The target is the SSB domain of single-stranded DNA-binding protein from Staphylococcus aureus.

Target sequence: MLNRTILVGRLTRDPELRTTQSGVNVASFTLAVNRTFTNAQGEREADFINIIVFKKQAENVNKYLSKGSLAGVDGRLQTRNYENKEGQRVYVTEVVADSIQFLE

Starting antibody Fv, numbered sequentially along each chain: VH: EVQLVQSGAEVKKPGASVKVSCKASGYSFTNGAMHWVRQAPGQGLEWIGGIIIFIGIPKYRQKFQGRVTMTADTSTSTVYMELSSLRSEDTAVYYCARYILGPKVGGKKRYNLVWGQGTLVTVSS VL: DVQVTQSPSSLSASVGDRVTITCRSSQSFDDIIRGTDPSWYLHKPGKAPQLLIYEASNRASGVPDRFSGSGSGTDFTLTISSLQPEDFATYYCMQSPFPVRTFGQGTKVEIK

Predicted starting complex, target first:
Amino acid sequence: MLNRTILVGRLTRDPELRTTQSGVNVASFTLAVNRTFTNAQGEREADFINIIVFKKQAENVNKYLSKGSLAGVDGRLQTRNYENKEGQRVYVTEVVADSIQFLE
Amino acid sequence: EVQLVQSGAEVKKPGASVKVSCKASGYSFTNGAMHWVRQAPGQGLEWIGGIIIFIGIPKYRQKFQGRVTMTADTSTSTVYMELSSLRSEDTAVYYCARYILGPKVGGKKRYNLVWGQGTLVTVSS
Amino acid sequence: DVQVTQSPSSLSASVGDRVTITCRSSQSFDDIIRGTDPSWYLHKPGKAPQLLIYEASNRASGVPDRFSGSGSGTDFTLTISSLQPEDFATYYCMQSPFPVRTFGQGTKVEIK
């Protein structure tokens, strides 16, 4: 089935890099994607989209990008869930990047 | 070395169109965006627009909206800017430009800007 | 579109002088949504512009220490601490509200 997400926006903070137990590098960051319209108060708002990227691209994201970097993300929406300390099911939606482009 | 090589000078009459090419060569980690900037005689630099190469989506300065078209051909590493309904005030040197990223140093971004050699477009009766 | 104004439009200076150029925008770039802090460029006739400073205060690769940038909100400055013969040029600030870019009108630094 079809699941494709293409985003252009700026990183809200420096990316975080970590390594899984199996040795896979994972980088994460939030991308601020400006809306094409303004709200009732005349302000332009943004969507804040969580991005995850794996392996070599995770290393590159950590090596080259910082807060405010303009990036293009080509990937897919993914959901996951886990049980928190209170036993509640928490659902997370994020974009898993296949490709990240530096657009400055 | 990353280089941007533009097409040659053009002379056009008012009302015509011009299409300027910009061919990239060398390594580019980002494969990112190409910008177009012009400078008319005796004037400052003016940003016209840019194109996000991998998806082919351009963004233009409002004053050029409706007269400018930017496209990319990834197979030849070439971007194009076409400006229509030319007027004498469009006489300028037109530049393509792109950013080249380097690894962060001390947690800070590092980048430089590479420019094409410029293309003189002259619009005269 | 964002309006960007530089001051002064021109100045005369001698080698060794401290030079300060200001850049004011019609909008603040206080948050990531609107854009990033300005860049500064040096431009000499017959040559492509050269990036000096990006994101208000970061020197580009190969740019000498005498160039520094500062400021926040709508007001930014470029300072040349001790002007050198190669520094006589026109300087531009550029604001980067995504997706647009806006240059100031330029500041010509001429030899006295």

All structures and effects here come from comparing computer predictions of the interface, not from measurement.

## Mutant 1

VH F54 rests against target Q101, and VH Y99 against target E104. What do VH F54Q and Y99R do together?

Result: The mutant is predicted to bind more weakly than the start. VH Q54 hydrogen-bonds to target Q101 and VH R99 still meets target E104, but VH I55 leaves target I6 and VH H35 loses its hydrogen bond to the target E104 backbone. Either substitution could be responsible.

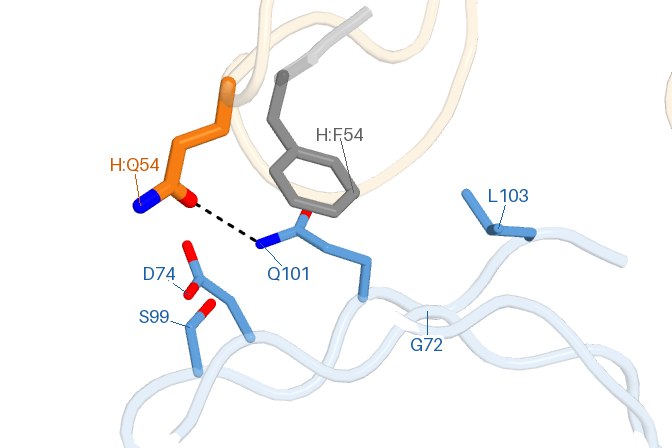
VH F54Q near target D74, Q101 and L103, with the old side chain gray, the new one orange and target residues blue. Only one of the repeated predictions is pictured each time, with dashes for its possible hydrogen bonds; some don't hold up in repeat predictions, and the text doesn't count them.

## Mutant 2

VH P103 lies against target helix residues K63 and Y64, and VH Y99 against target E104. How does VH Y99K with P103L fare?

Result: It comes out far behind the start in the prediction. The complex cannot be modelled reliably, so contacts offer no explanation.

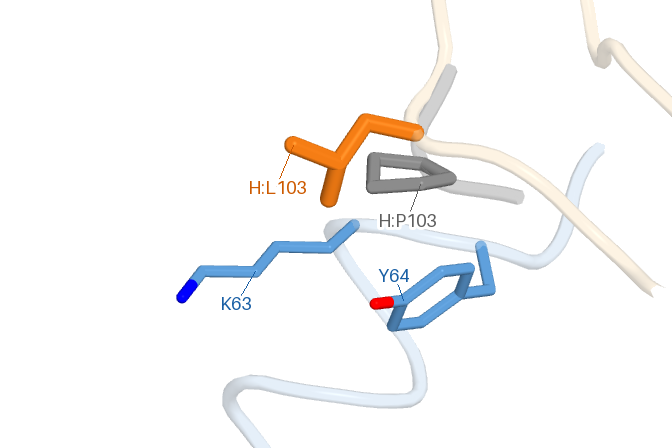
VH P103L beside target K63 and Y64.

## Mutant 3

VH A33, in CDR-H1, only grazes target L103. What does VH A33I change?

Result: Predicted binding is stronger, and this becomes the best design so far. VH I33 packs against target L103, probably because the larger nonpolar side chain fills space that alanine leaves open. VH N31 also gains a hydrogen bond to the target F102 backbone, and VH F54 reaches target I6.

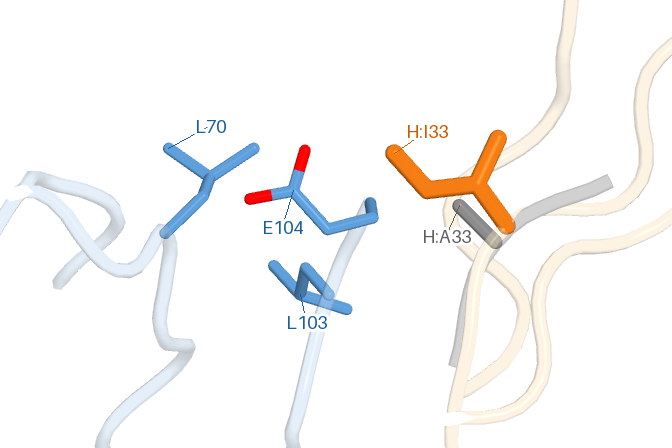
VH A33I with target L70, L103 and E104.

## Mutant 4

VH L101 contacts target F102. In CDR-L1, VL I32 touches target R10, T12 and K67, while VL G35 skims target R10. What comes of VH L101V with VL I32P and G35L?

Result: The combination is computed to be favorable, and all three substitutions are carried forward. VH V101 keeps target F102, VL P32 keeps only target K67, and VL L35 still hardly meets target R10. VH N31 now packs against target F102, but VL loses hydrogen bonds to target N34 and R10, so the contacts do not readily explain the gain.

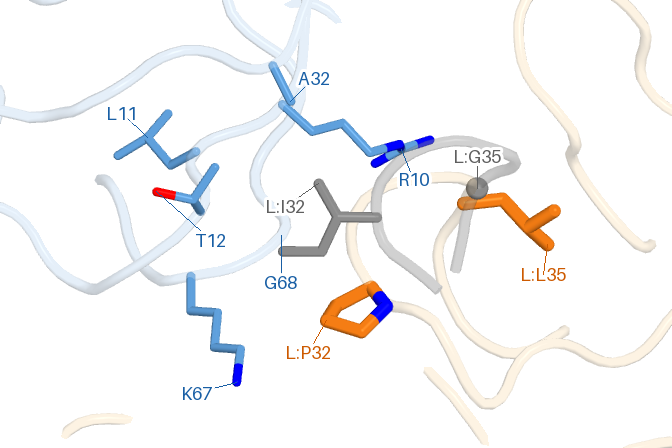
VL I32P and G35L near target R10, T12 and K67.

## Mutant 5

In CDR-H3, VH G102 brushes target Y64 and VH Y111 leans on target E104. Do VH G102L and Y111I make a difference?

Result: Predicted binding is about the same, and neither is kept. VH L102 adds little contact and VH I111 largely withdraws from target E104. A new salt bridge from VH K109 to that glutamate may compensate.

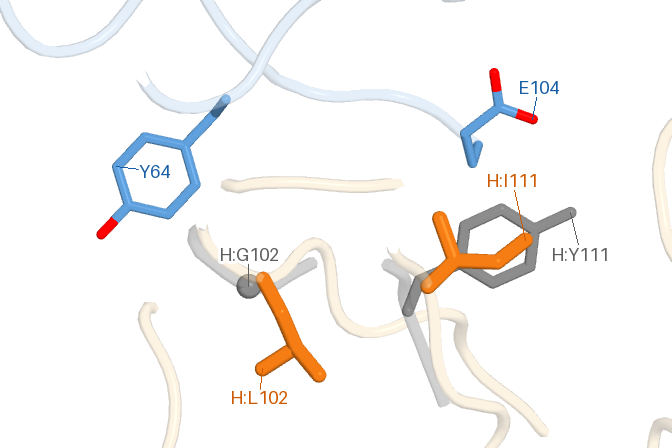
VH Y111I and G102L with target Y64 and E104.

## Mutant 6

VL T36 has only a faint contact with target R10. What about VL T36S?

Result: The prediction is level with the best design so far, which stays. VL S36 has no stable target contact, suggesting that threonine's extra methyl group contributes little.

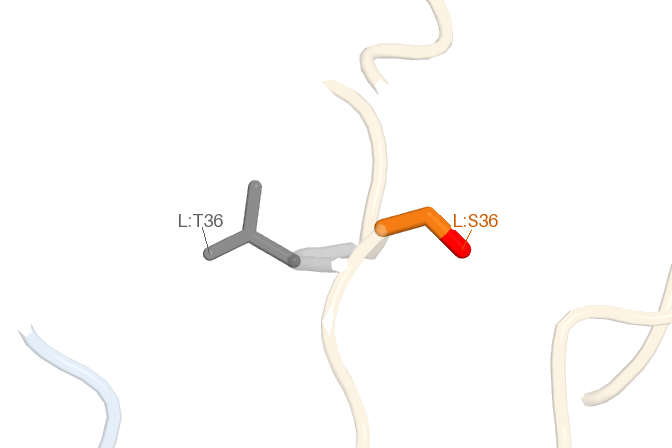
VL T36S, with the old binder overlaid on the new pose and no target residue near enough to draw.

## Mutant 7

VL P32 touches target K67, while VL R101 just reaches target L103 and E104. What happens with VL P32Y and R101Y?

Result: Predicted binding hardly moves, and the pair is dropped. VL Y32 settles against target A32, A46 and F48, and VL Y101 hydrogen-bonds to target E104. These gains may be offset as VH N31 and H35 lose their hydrogen bonds to the target backbone.

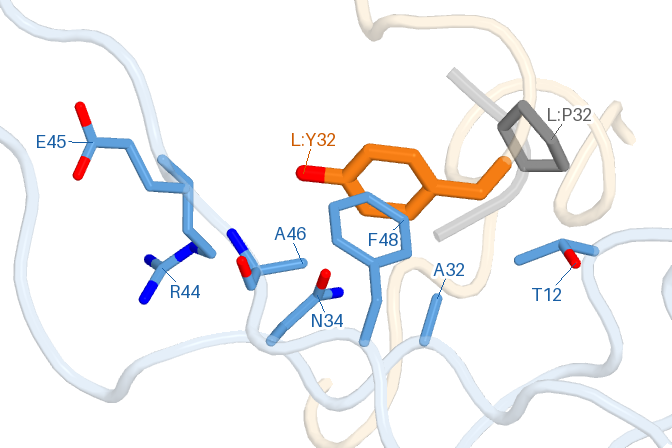
VL P32Y near target A32, A46 and F48, with the old binder overlaid on the new pose.

## Mutant 8

VH V101 contacts target F102, VH G102 grazes target Y64, and VL I33 sits against target T12, A32 and F48. How do VH V101L, VH G102L and VL I33L fare together?

Result: They come out behind the best design so far in the prediction. VH L101 adds contacts with target Y64 and E104, while VL L33 trades target A32 and F48 for K67. Leaving that nonpolar patch may be costly, though no substitution is isolated.

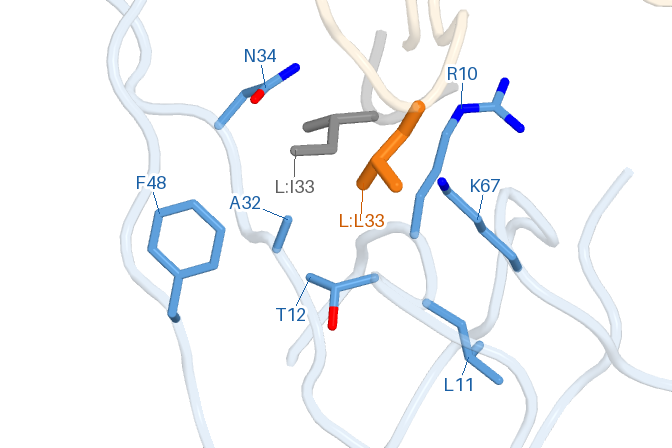
VL I33L among target T12, A32, F48 and K67.

## Mutant 9

VH F54, in CDR-H2, now spans target I6, G72, Q101 and L103. What is the effect of VH F54I?

Result: This mutant is predicted to bind far more weakly. VH I54 retains only target Q101, and neighboring VH I55 loses target I6. Being hydrophobic seems insufficient: a short, branched side chain probably cannot cover these strands as the flat ring does.

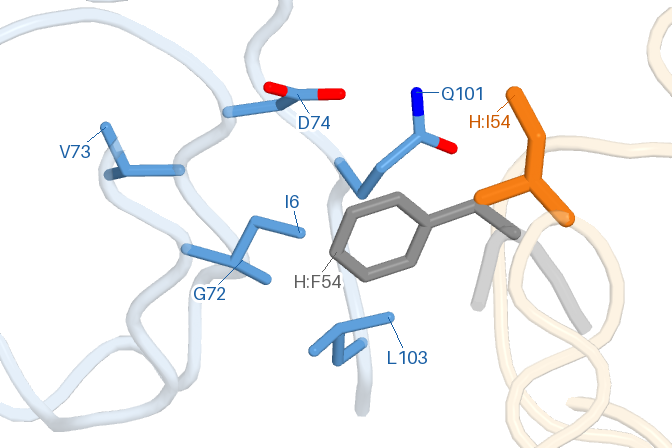
VH F54I with target I6, G72, Q101 and L103.

## Mutant 10

VH N31 hydrogen-bonds to the target F102 backbone, VH G102 skims target Y64, and VL F98 covers target V8 and L70. What follows from VH N31D, VH G102L and VL F98G?

Result: The set is computed to be unfavorable. VH D31 lets go of target F102, and VL G98 gives up the nonpolar packing, although its backbone hydrogen-bonds to target R10. Either loss could explain the decline.

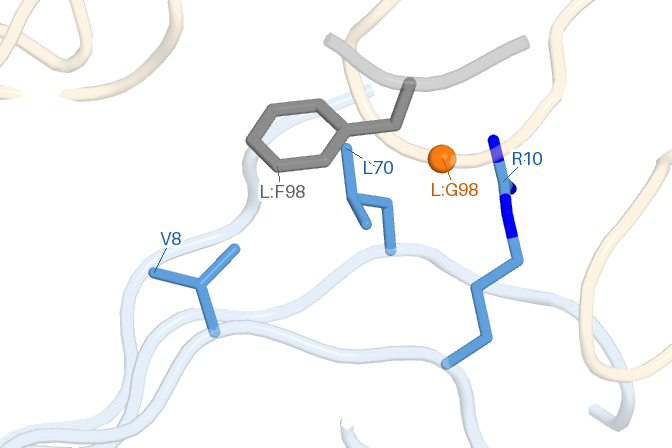
VL F98G near target V8, R10 and L70.

## Mutant 11

VH K104, in CDR-H3, hydrogen-bonds to the backbone of target N62, K63 and L65 and lies along target Y64. What does VH K104M do?

Result: Predicted binding is much weaker, and no dependable pose emerges. Methionine is similarly long but lacks lysine's charged amino group, which likely suits the exposed carbonyls at the end of the target helix.

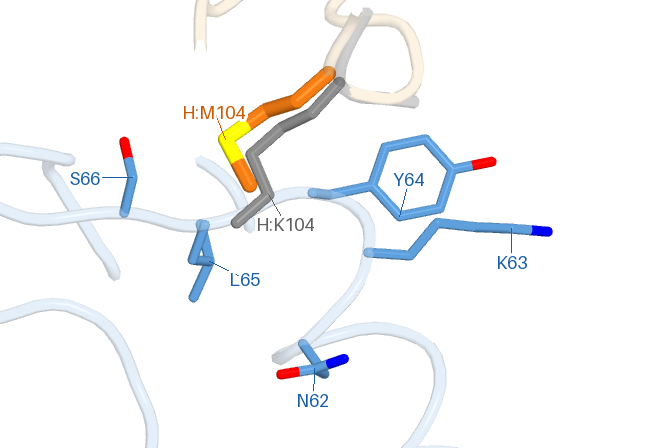
VH K104M beside target N62, K63, Y64 and L65.

## Mutant 12

VH K104 holds that helix end, VL T36 brushes target R10, and VL F98 contacts target V8 and L70. How does VH K104F fare with VL T36Y and F98L?

Result: It falls far behind the best design so far in the prediction, again with an uncertain pose. Removing the lysine could suffice, as in mutant 11, but the VL substitutions may contribute.

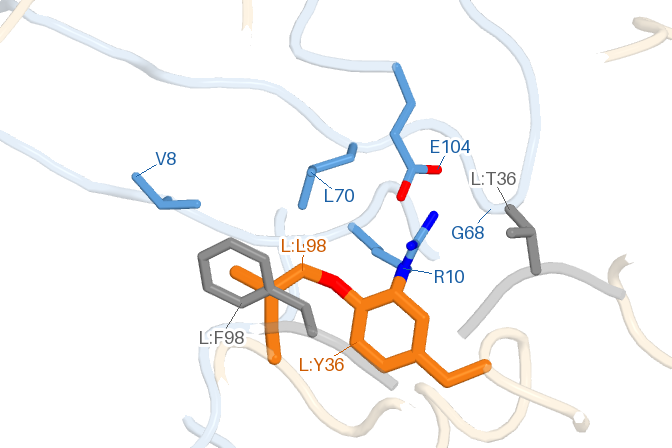
VL F98L and T36Y near target V8, R10 and L70.

## Mutant 13

VH Y99 rests on target E104, VL R34 has no lasting target contact, and VL T36 grazes target R10. What about VH Y99F with VL R34G and T36S?

Result: The set is computed to be roughly neutral and is not kept. VH F99 still packs against target E104, so the hydroxyl appears dispensable. Neither new VL residue steadily engages the target.

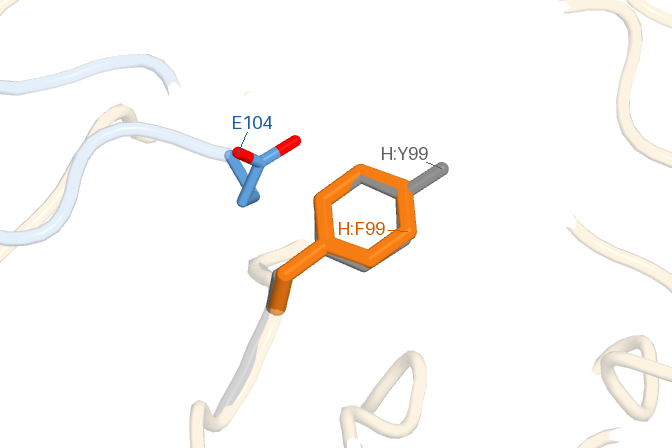
VH Y99F beside target E104.

## Mutant 14

The ring of VH F54 lies across target I6, G72, Q101 and L103. How does VH F54H compare?

Result: The mutant is predicted to bind more weakly than the best design so far. VH H54 keeps target Q101 and hydrogen-bonds to target D74, but leaves target I6, G72 and L103. The polar bond may partly repay the lost packing, which would fit a smaller penalty than isoleucine's.

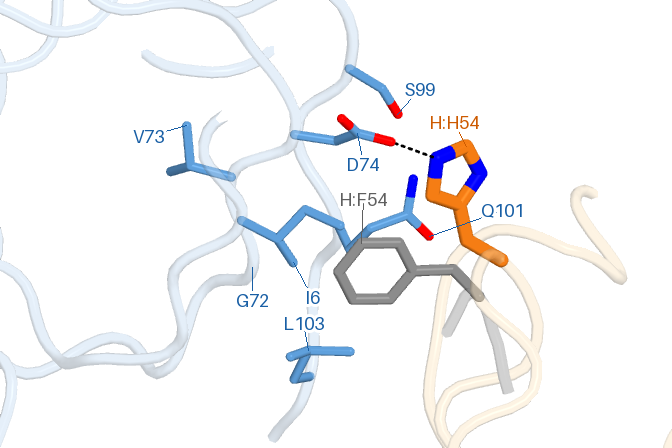
VH F54H with target I6, D74, Q101 and L103.

## Mutant 15

VH G102 lightly touches target Y64, and VL F98, in CDR-L3, sits on target V8 and L70. What do VH G102L and VL F98Y bring?

Result: Predicted binding is essentially unchanged, so the best design so far stays. VL Y98 preserves both contacts, suggesting that either ring fits, and VH L102 remains marginal to the interface.

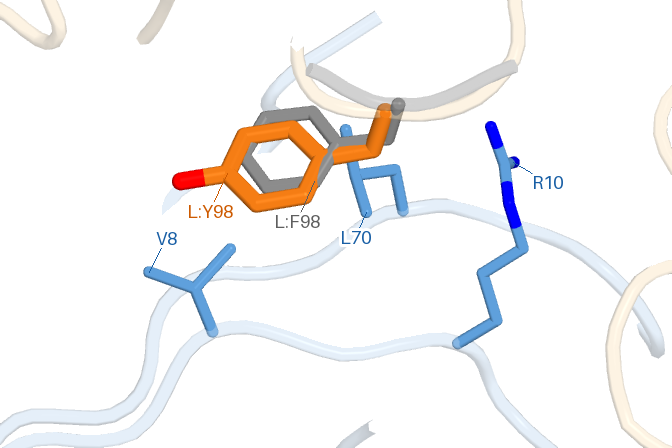
VL F98Y near target V8, R10 and L70.

## Mutant 16

Neither VL D37 nor VL P38, in CDR-L1, touches the target consistently. What happens with VL D37L and P38L?

Result: The mutant is predicted to bind more tightly, and both substitutions are kept. VL L37 packs against target R10, while VL L38 has no stable target contact. VL P32 gains target N34 and E45, and VL L35 gains target G68, so the pair may act by resettling the loop.

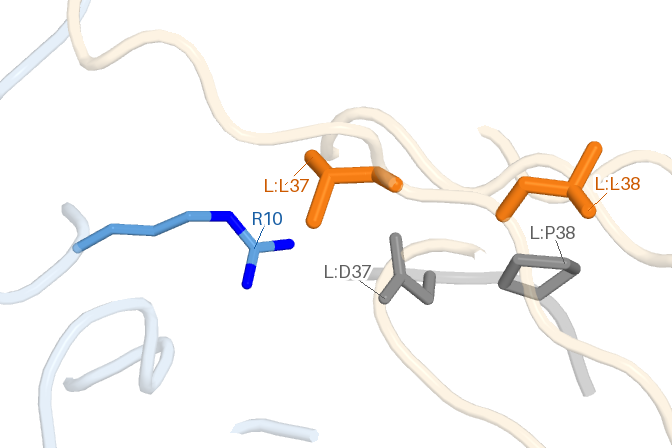
VL D37L and P38L with target R10.

## Which design leads overall?

Mutant 16 comes out far ahead of the start in the prediction, with a confidently modelled interface. It carries VH A33I and L101V, and VL I32P, G35L, D37L and P38L.

Its sequence: VH: EVQLVQSGAEVKKPGASVKVSCKASGYSFTNGIMHWVRQAPGQGLEWIGGIIIFIGIPKYRQKFQGRVTMTADTSTSTVYMELSSLRSEDTAVYYCARYIVGPKVGGKKRYNLVWGQGTLVTVSS VL: DVQVTQSPSSLSASVGDRVTITCRSSQSFDDPIRLTLLSWYLHKPGKAPQLLIYEASNRASGVPDRFSGSGSGTDFTLTISSLQPEDFATYYCMQSPFPVRTFGQGTKVEIK

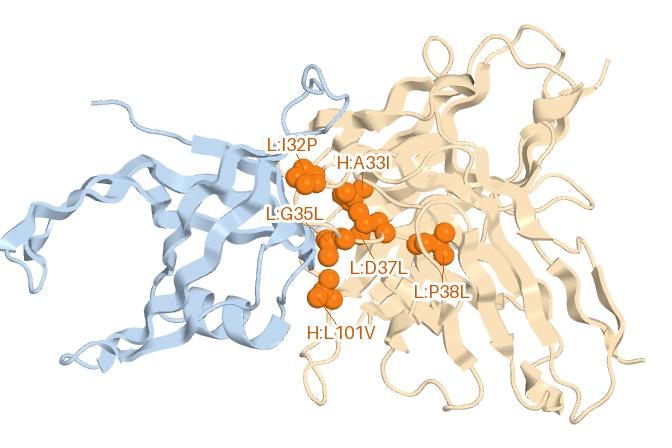
The whole final complex, with the target pale blue, the binder pale orange and side chains that differ from the start as orange spheres.

## What does this target want from a binder?

The single substitutions give the clearest guidance. The predictions favor lysine at VH 104 for the backbone at the target's helix end, phenylalanine at VH 54 across target I6, G72, Q101 and L103, and isoleucine over alanine at VH 33 against target L103.

Evidence from combined substitutions is less direct. It favors keeping asparagine at VH 31 for the target F102 backbone, an aromatic ring at VH 99 against target E104, and phenylalanine or tyrosine at VL 98 over target V8 and L70. The preferred CDR-L1 has VL P32 and I33 with leucines at VL 35, 37 and 38.

The predictions disfavor swapping VH K104 for a nonpolar residue or VH F54 for a smaller or polar one. Combinations that put a positive charge at VH 99, replace VH P103 or remove the VL 98 ring also fall behind. New hydrogen bonds do not ensure stronger predicted binding when existing packing or backbone contacts are lost in exchange.